User: My target is a winged helix-turn-helix transcriptional regulator from Streptomyces, and my binder is a 75-residue minibinder.

Target sequence: MQRIHDFLRLLNGEWYWDVFVALNDGPLQYTDLLNTMRAQTPTNNWPGRAHRYLQEGMLCRTLQRLTQAELVERERATHFPFTTTYWLSPPARELLTIMAPAAEWTETHSALLVQAQRQSKTPRQ

Starting binder: DRYIRELRRLIRRFEGLDPRDARARAYIRVLRSLVERLRRARSPRERRRVARKIRRIIEAARAYLQRREARRQQQ

Predicted starting complex, target first:
């Protein structure tokens, strides 16, 4: 448990989990990834979310950070058009497997999460 | 050689799927790009880097085909 805060900070990106969900079924080129993420149910419905619509700039920054963290891999085509394709690295796929029980827990304890969201909007003293 | 044969085998397998499948199209693009990069690699360092990507994508592609088969059997 000594690194649990580092783990949580790694996953704190606004769109990180949405990228993982979109790439779970395999690689996508950039435009298909953007469209997939816009069509899927957002994974972050926390009140006060800064952005409800995924802009290209947000996705570009998210992919850069995920690639730098080695959670997403990419391949740029060698010929025109030089499209880039993205997919999950082995550590990111392992992460999805590890988080499946946590996802089940959140469904079982949804009332607890609703209450926590209400408390997070109240300033603490 | 061995990698190129497997990459080409996987490309043919994905080409046999629905052409509207964005994941299959993406695999084909990546696999073809890696064939070209392996054939054109001029240094041992570049060759090793490409080979690592190839091993990873082959494993991912095989896993995708297995999951796709499993979902088809449930429908």
């Amino acid at each position: 448990m000594q690194r649990i805060h580092d783990f949580l900070r790694l996953l704190n990106g606004e769109w990180y989990w949405d990228v993982f969900v979109a790439l779970n079924d395999g690689p996508l080129q950039y435009t298909d990834l953007l469209n997939t993420m816009r069509a899927q149910t957002p994974t972050n419905n926390w009140p006060g979310r800064a952005h409800r619509y995924l802009q290209e700039g947000m996705l570009c920054r998210t992919l850069q950070r995920l690639t730098q963290a080695e959670l997403v891999e990419r391949e740029r085509a060698t010929h025109f058009p030089f499209t880039t394709t993205y997919w999950l690295s082995p550590p990111a796929r392992e992460l999805l497997t590890i988080m499946a029980p946590a996802a089940e827990w959140t469904e079982t304890h949804s009332a607890l999460l609703v209450q926590a969201q209400r408390q997070s909007k109240t300033p603490r003293q | 050689d061995r990698y190129i044969r497997e990459l080409r085998r996987l490309i043919r397998r994905f080409e046999g799927l629905d052409p509207r499948d964005a994941r299959a199209r993406a695999y084909i693009r990546v696999l073809r790009s890696l064939v070209e990069r392996l054939r054109r690699a001029r240094s041992p360092r570049e060759r090793r880097r490409v080979a690592r990507k190839i091993r990873r994508i082959i494993e991912a592609a095989r896993a995708y085909l297995q999951r796709r088969e499993a979902r088809r059997q449930q429908q």

Where do they meet?

Reply: The site spans a target loop around D25 to Q29, nearby helical D32, and strands bearing E73, E75, T85 and W87. The binder covers it with its second and third helices. All structures here are computed, and each outcome is a predicted shift in binding rather than a measurement.

User: Call the best design so far the parent sequence. Is E to D at position 36 bad news for binding?

Reply: No, it's predicted to be good news. On the binder's second helix, E36 only grazes target T78, whereas D36 hydrogen-bonds to target T78 and H79. The shorter side chain probably places its carboxylate better against that loop. This mutant becomes the parent sequence.

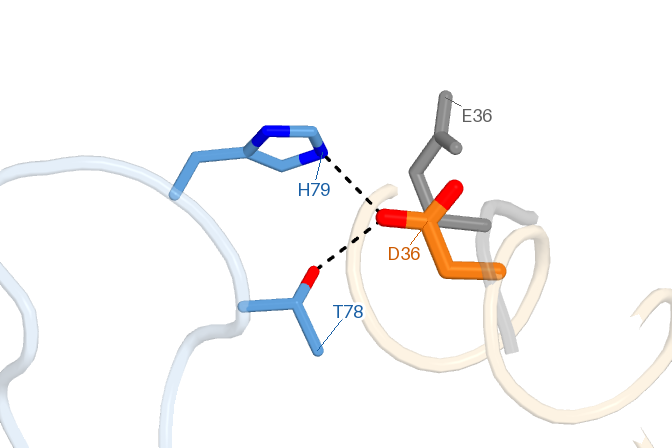
E to D at position 36 beside target T78 and H79, with the old side chain gray, the new one orange and target residues blue. Here and below, any dashes link polar atoms that lie close in one sampled model; the description keeps to bonds found in a majority of the models.

User: Predict the consequence of R to Y at position 23 for target engagement.

Reply: Probably weaker engagement. Binder R23, on the second helix, hydrogen-bonds to the backbone of target A22 and G26 and lies against target D25, G26 and L28. Tyrosine keeps all of this except the G26 bond. Its large, rigid ring may fit this loop less comfortably. The edit is dropped.

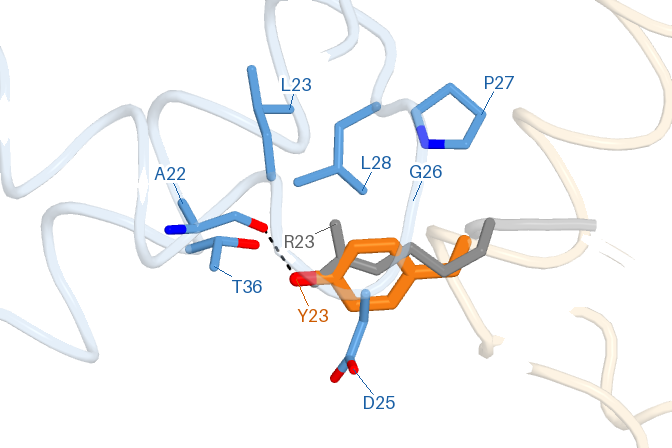
R to Y at position 23, with target A22, D25, G26 and L28.

User: Quick sanity check on Y to V at position 27 with R to Y at position 37: gain, loss, or wash?

Reply: A large predicted loss. On the binder's second helix, Y27 rests on target P27 and R37 forms a salt bridge with target E75. The mutant cannot be placed reliably on the target. Losing the ring against proline, the charge pair, or both could be responsible. The parent sequence stands.

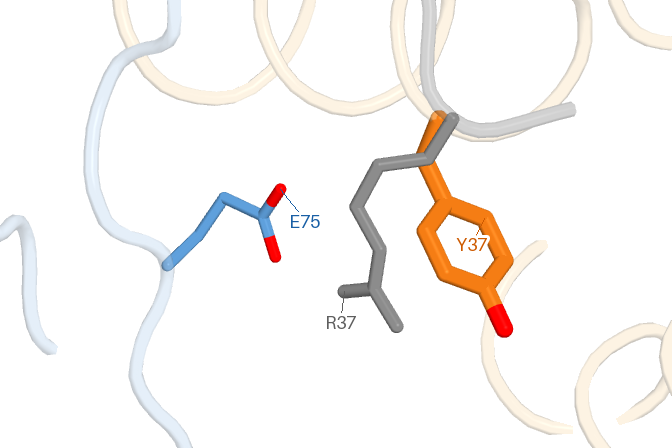
R to Y at position 37 near target E75, with the mutant laid onto the parent sequence's pose.

User: Does R to K at position 23 with A to Y at position 26 give better affinity than the parent sequence has?

Reply: No, far poorer predicted affinity, so neither is kept. Binder A26, on the second helix, sits against target P27 and L28, where tyrosine may be too big. Lysine also offers fewer hydrogen-bond donors than binder R23. With no trustworthy bound structure for the mutant, both explanations are guesses.

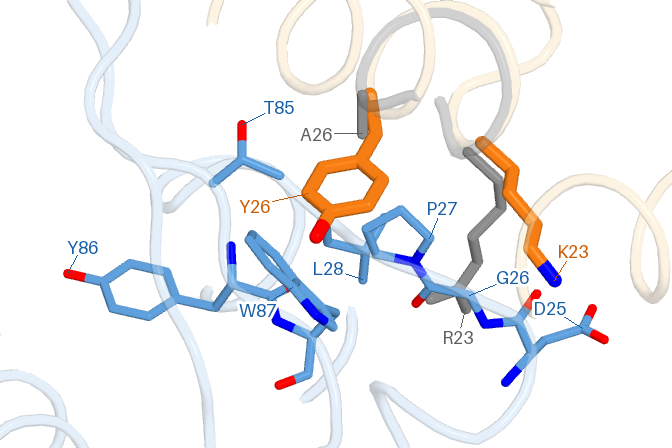
R to K at position 23 and A to Y at position 26, overlaid on the parent sequence's pose, with target D25, P27, L28 and W87.

User: Would the mutant with R to K at position 29 and V to N at position 30 bind less well than the parent sequence?

Reply: Yes, much less well in the prediction. On the binder's second helix, R29 hydrogen-bonds to target Q29, and V30 nestles against target T85 and W87. Polar asparagine may suit that largely nonpolar patch poorly, but the mutant's placement is uncertain and the edits cannot be separated. Both are dropped.

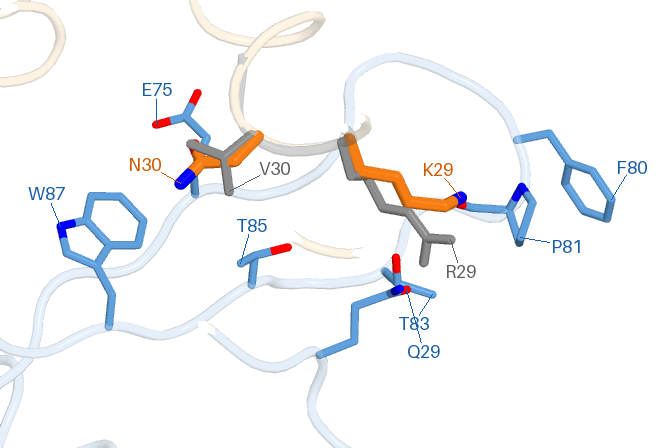
R to K at position 29 and V to N at position 30, with target Q29, T85 and W87.

User: Does R to E at position 25 with K to E at position 53 improve complementarity at the interface?

Reply: No, predicted binding worsens sharply. Binder R25, on the second helix, pairs with target D32, while E25 finds no lasting partner. Binder K53, on the third, pairs with target E75 and hydrogen-bonds to the target's R74 backbone, while E53 sits near the like charge of target E73. This acidic surface seems to need positive partners. The parent sequence stays.

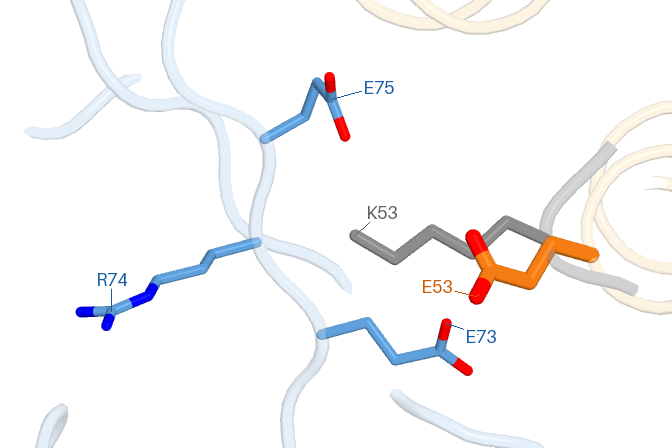
K to E at position 53, with target E73, R74 and E75.

User: Is A to P at position 22 bad news for binding?

Reply: No, it's predicted to be neither good nor bad. Binder A22 touches target D32, and proline keeps that contact while also reaching target L28. Proline is often tolerated near the start of a helix, which may apply here on the second helix. Alanine is retained.

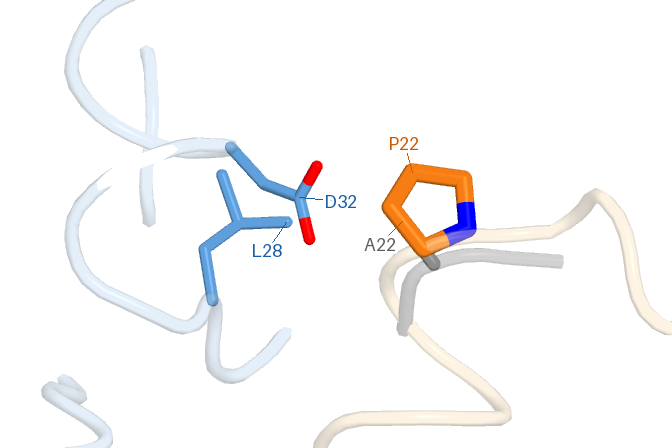
A to P at position 22, with target L28 and D32.

User: Predict the consequence of R to E at position 23 with I to L at position 57.

Reply: Probably much weaker engagement. Glutamate cannot donate the hydrogen bonds that binder R23 gives the target backbone, and it would bring negative charge near target D25. Binder I57, on the third helix, leans on target W87, where leucine's different branching might matter. No dependable bound arrangement emerges to settle this, and neither edit is kept.

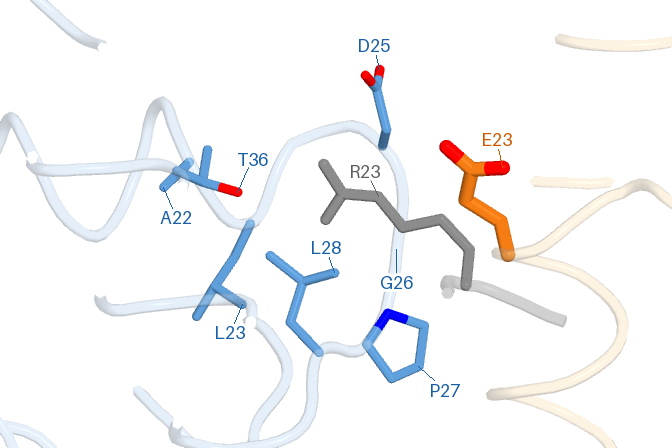
R to E at position 23, with target A22, D25, G26 and L28.

User: Quick check on L to V at position 34 with R to L at position 56: gain, loss, or wash?

Reply: A predicted loss. Binder position 34, on the second helix, only skims target E75 with either residue. On the third helix, binder L56 still touches target P90 and E73 but lacks arginine's salt bridge to E73. Binder A22 also loses touch with target D32. Leaving E73 without a replacement charge partner may contribute. Both edits are discarded.

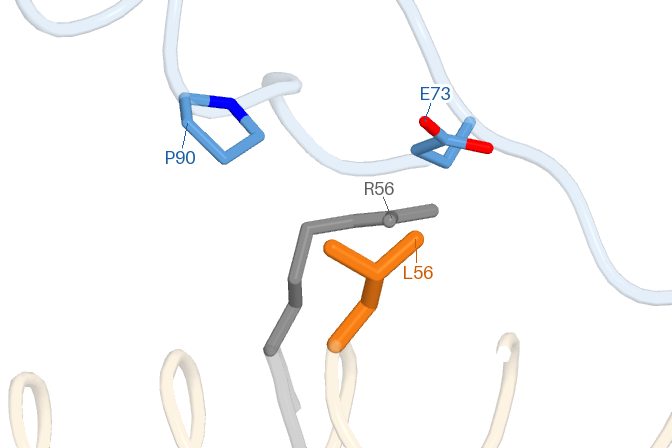
R to L at position 56, with target E73 and P90.

User: Does D to W at position 36 with A to M at position 60 give better affinity than the parent sequence has?

Reply: Yes, better predicted affinity. Binder W36 trades aspartate's hydrogen bonds with target T78 and H79 for packing against T78. On the third helix, binder A60 has no consistent contact, but the longer M60 reaches target W87. Burying more nonpolar surface plausibly helps, though neither edit can be credited alone. This mutant becomes the parent sequence.

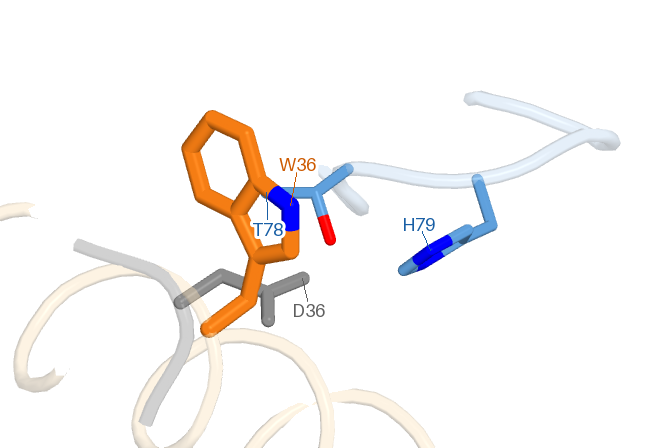
D to W at position 36, with target T78 and H79.

User: Would the mutant with R to E at position 37 bind less well than the parent sequence?

Reply: Yes, it's expected to bind far less well. Binder R37 forms a salt bridge with target E75, and glutamate puts a like charge there instead. Binder S33 also stops packing against E75, and binder K53 loses its bond to the target's R74 backbone. Repulsion probably unsettles this stretch of the interface. The edit is dropped.

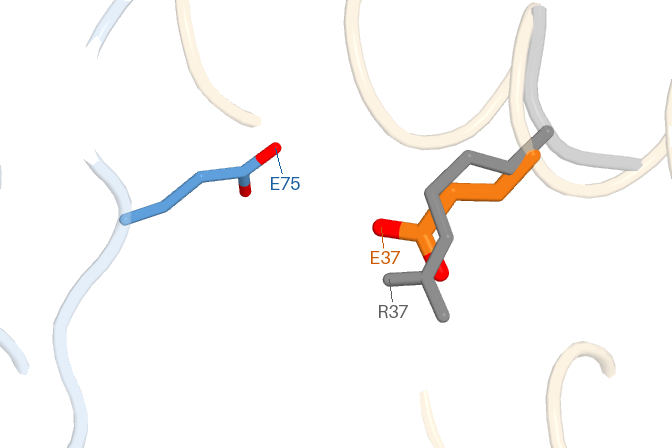
R to E at position 37 near target E75, with the old binder laid onto the new pose.

User: Does R to L at position 37 with I to K at position 57 improve complementarity?

Reply: No, modelled binding worsens greatly. Leucine cannot replace binder R37's salt bridge to target E75, and lysine puts a charge where binder I57 meets the ring of target W87. Either could be costly, but how this mutant would dock is unresolved. The parent sequence is unchanged.

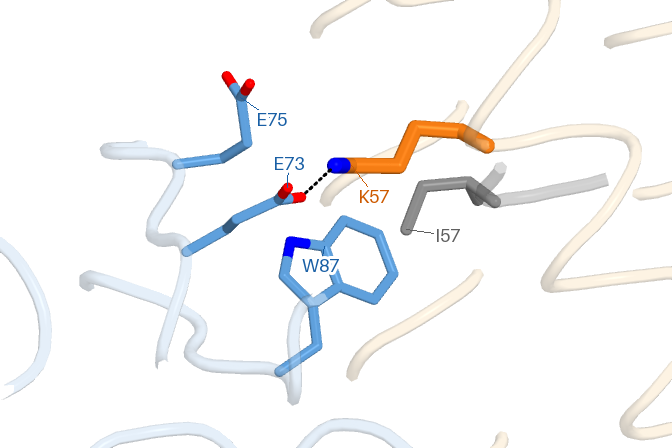
I to K at position 57, with target E73, E75 and W87.

User: Is R to H at position 23 bad news for binding?

Reply: No, neither good nor bad by prediction. Binder H23 still lies against target D25, G26 and L28, and it bonds to the backbone of target P27 in place of A22 and G26. Binder R29 gains a hydrogen bond to target T83. The exchanges appear to balance, and the parent sequence stays as it is.

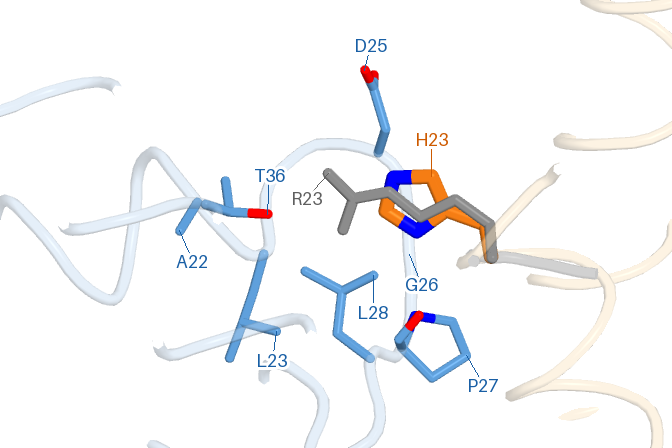
R to H at position 23, with target A22, G26, P27 and L28.

User: Predict the consequence of A to E at position 26 with R to I at position 56.

Reply: Probably far weaker engagement. Binder E26 keeps alanine's contacts and reaches target Q29, but brings its charge near target D32, which loses its contacts with binder A22 and R25. Binder I56 gives up the salt bridge to target E73, though binder R52 takes that over. Repulsion at D32 is a plausible cause, but it isn't isolated. The mutant is set aside.

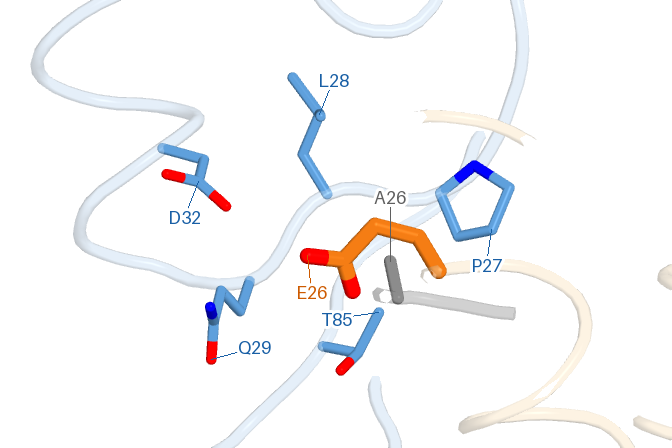
A to E at position 26, with target P27, L28, Q29 and D32.

User: Sanity check on L to R at position 34 with R to N at position 37: gain, loss, or wash?

Reply: A predicted wash. Binder N37 lets go of target E75, while binder R34 forms a salt bridge with it where leucine hardly reached. Positions 34 and 37 lie about a helical turn apart, so the positive charge can apparently come from either. Neither edit is carried forward.

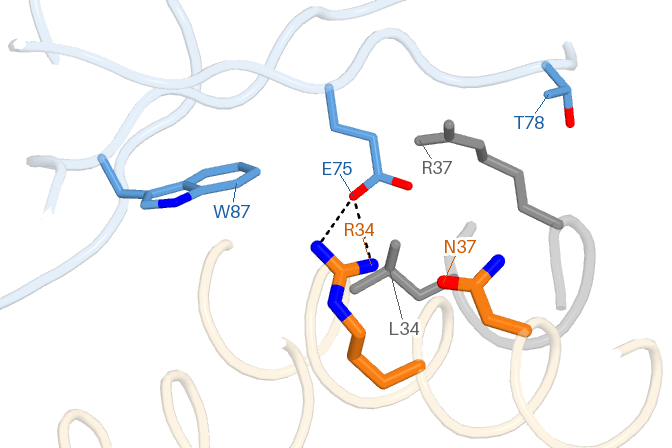
L to R at position 34 and R to N at position 37, with target E75, T78 and W87.

User: Does R to H at position 23 with R to I at position 56 give better affinity than the parent sequence has?

Reply: Yes, better computed affinity. Binder H23 bonds to the backbone of target G26 and P27, where arginine bonds to A22 and G26. Binder I56 stays against target P90, binder R52 inherits the salt bridge to target E73, and binder Y27 and M60 gain contact with target G26. Since histidine alone is about neutral, isoleucine seems to help, at least in its company. Both edits enter the parent sequence.

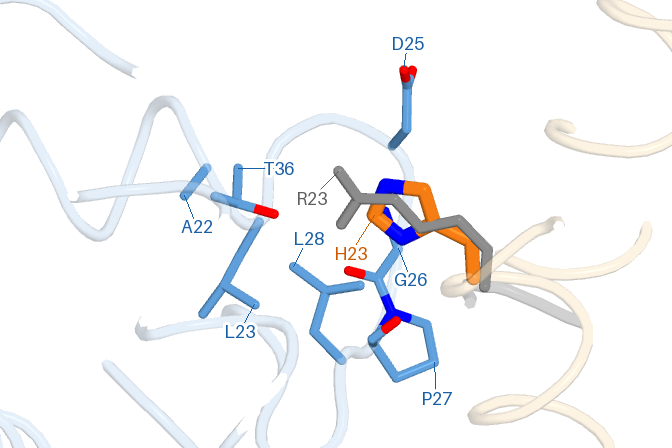
R to H at position 23, with target D25, G26, P27 and L28.

User: Would the mutant with A to G at position 26 bind less well than the parent sequence?

Reply: No, it's predicted to bind about as well. Binder A26 fits against target P27 and L28, whereas glycine merely brushes target P27 and T85. Binder H23 loses its bond to P27, but binder V30 and R29 gain contact with target P27 and Q29 respectively, perhaps compensating. Alanine stays.

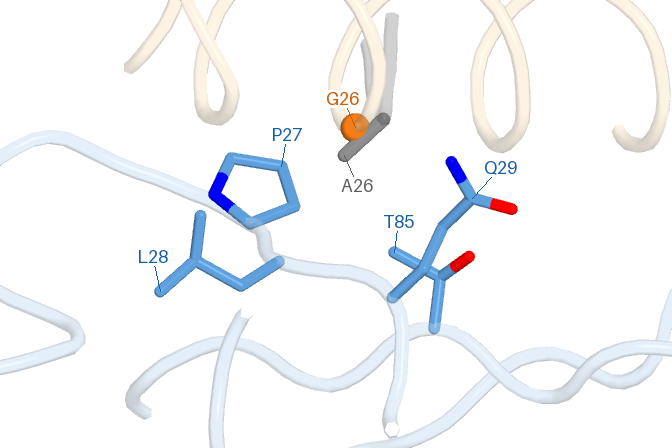
A to G at position 26, with target P27, L28, Q29 and T85.

User: Does A to L at position 26 with R to L at position 29 improve complementarity?

Reply: No, predicted binding is much worse. Binder L26 adds contact with target Q29 and T85, yet binder H23 loses its bond to target G26. Binder L29 touches target A77 but gives up arginine's bond to the target's P81 backbone. Crowding at position 26 or the lost hydrogen bonds may outweigh the added packing. Neither edit is kept.

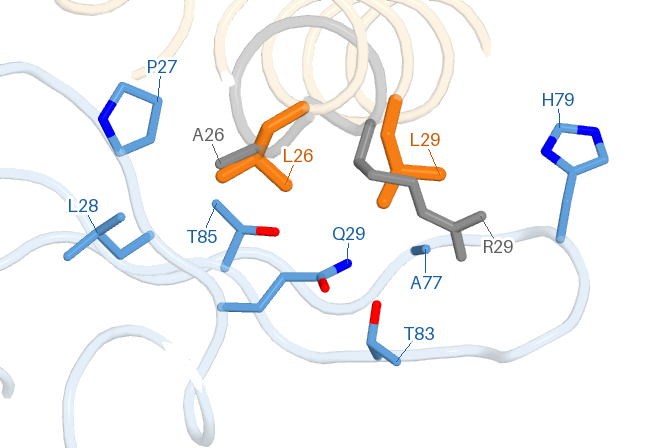
A to L at position 26 and R to L at position 29, with target P27, Q29, A77 and T85.

User: Is A to D at position 26 with K to L at position 53 bad news for binding?

Reply: Yes, the prediction is very bad news. Binder D26 bonds to the backbone of target Q29, but leaves target P27 and sits near negatively charged target D32. Binder L53 loses lysine's links to target E75 and the R74 backbone, and scarcely reaches target W87. Both edits likely worsen the charge match, and both are dropped.

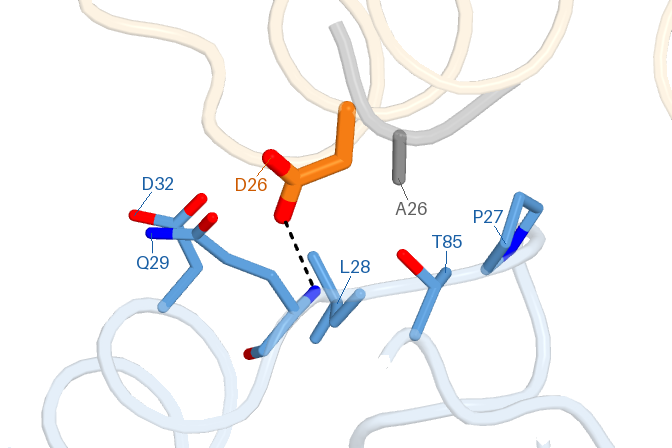
A to D at position 26, with target P27, L28, Q29 and D32.

User: Which design comes out best overall?

Reply: The one that differs from the start by R to H at position 23, E to W at position 36 (by way of D), R to I at position 56 and A to M at position 60. It is predicted to bind far better than the starting binder, with a confidently modelled interface.

Final sequence: DRYIRELRRLIRRFEGLDPRDAHARAYIRVLRSLVWRLRRARSPRERRRVARKIRIIIEMARAYLQRREARRQQQ

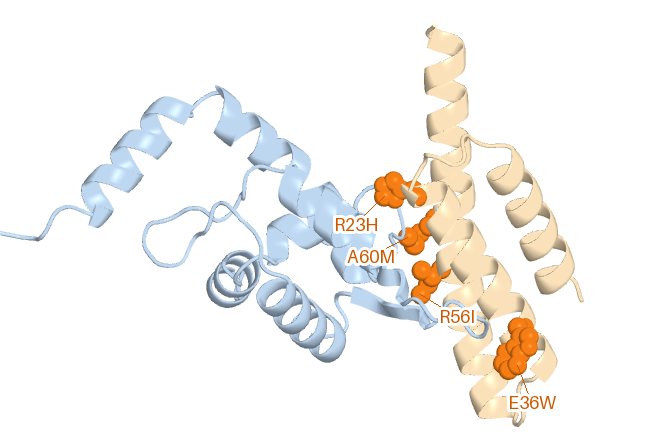
The whole final complex, with the target pale blue, the binder pale orange and side chains that differ from the start as orange spheres.

User: What does this target want from a binder?

Reply: The predictions favor a nonpolar center bordered by positive charge. Binder V30, I57 and M60 cover target W87, binder Y27 lies on target G26 and P27, and binder I56 meets target P90. Binder W36 rests against target T78 and H79, though its benefit is seen only together with M60.

Around these, binder R25 pairs with target D32, binder R37 and K53 with target E75, binder R52 with target E73, and binder R67 with target D25. Moving a charge along the helix, from 37 to 34 or from 56 to 52, appears acceptable when the target's acid keeps its partnership.

At the target loop from D25 to L28, the predictions favor histidine or arginine at binder position 23 for backbone hydrogen bonding, and a small residue, alanine or glycine, at binder position 26. They disfavor tyrosine at 23 and, strongly, glutamate at 37. On the less certain evidence of paired edits, they also disfavor acids at binder positions 23, 25, 26 and 53, bulk at 26, and polar or charged side chains at 30 and 57 facing target W87.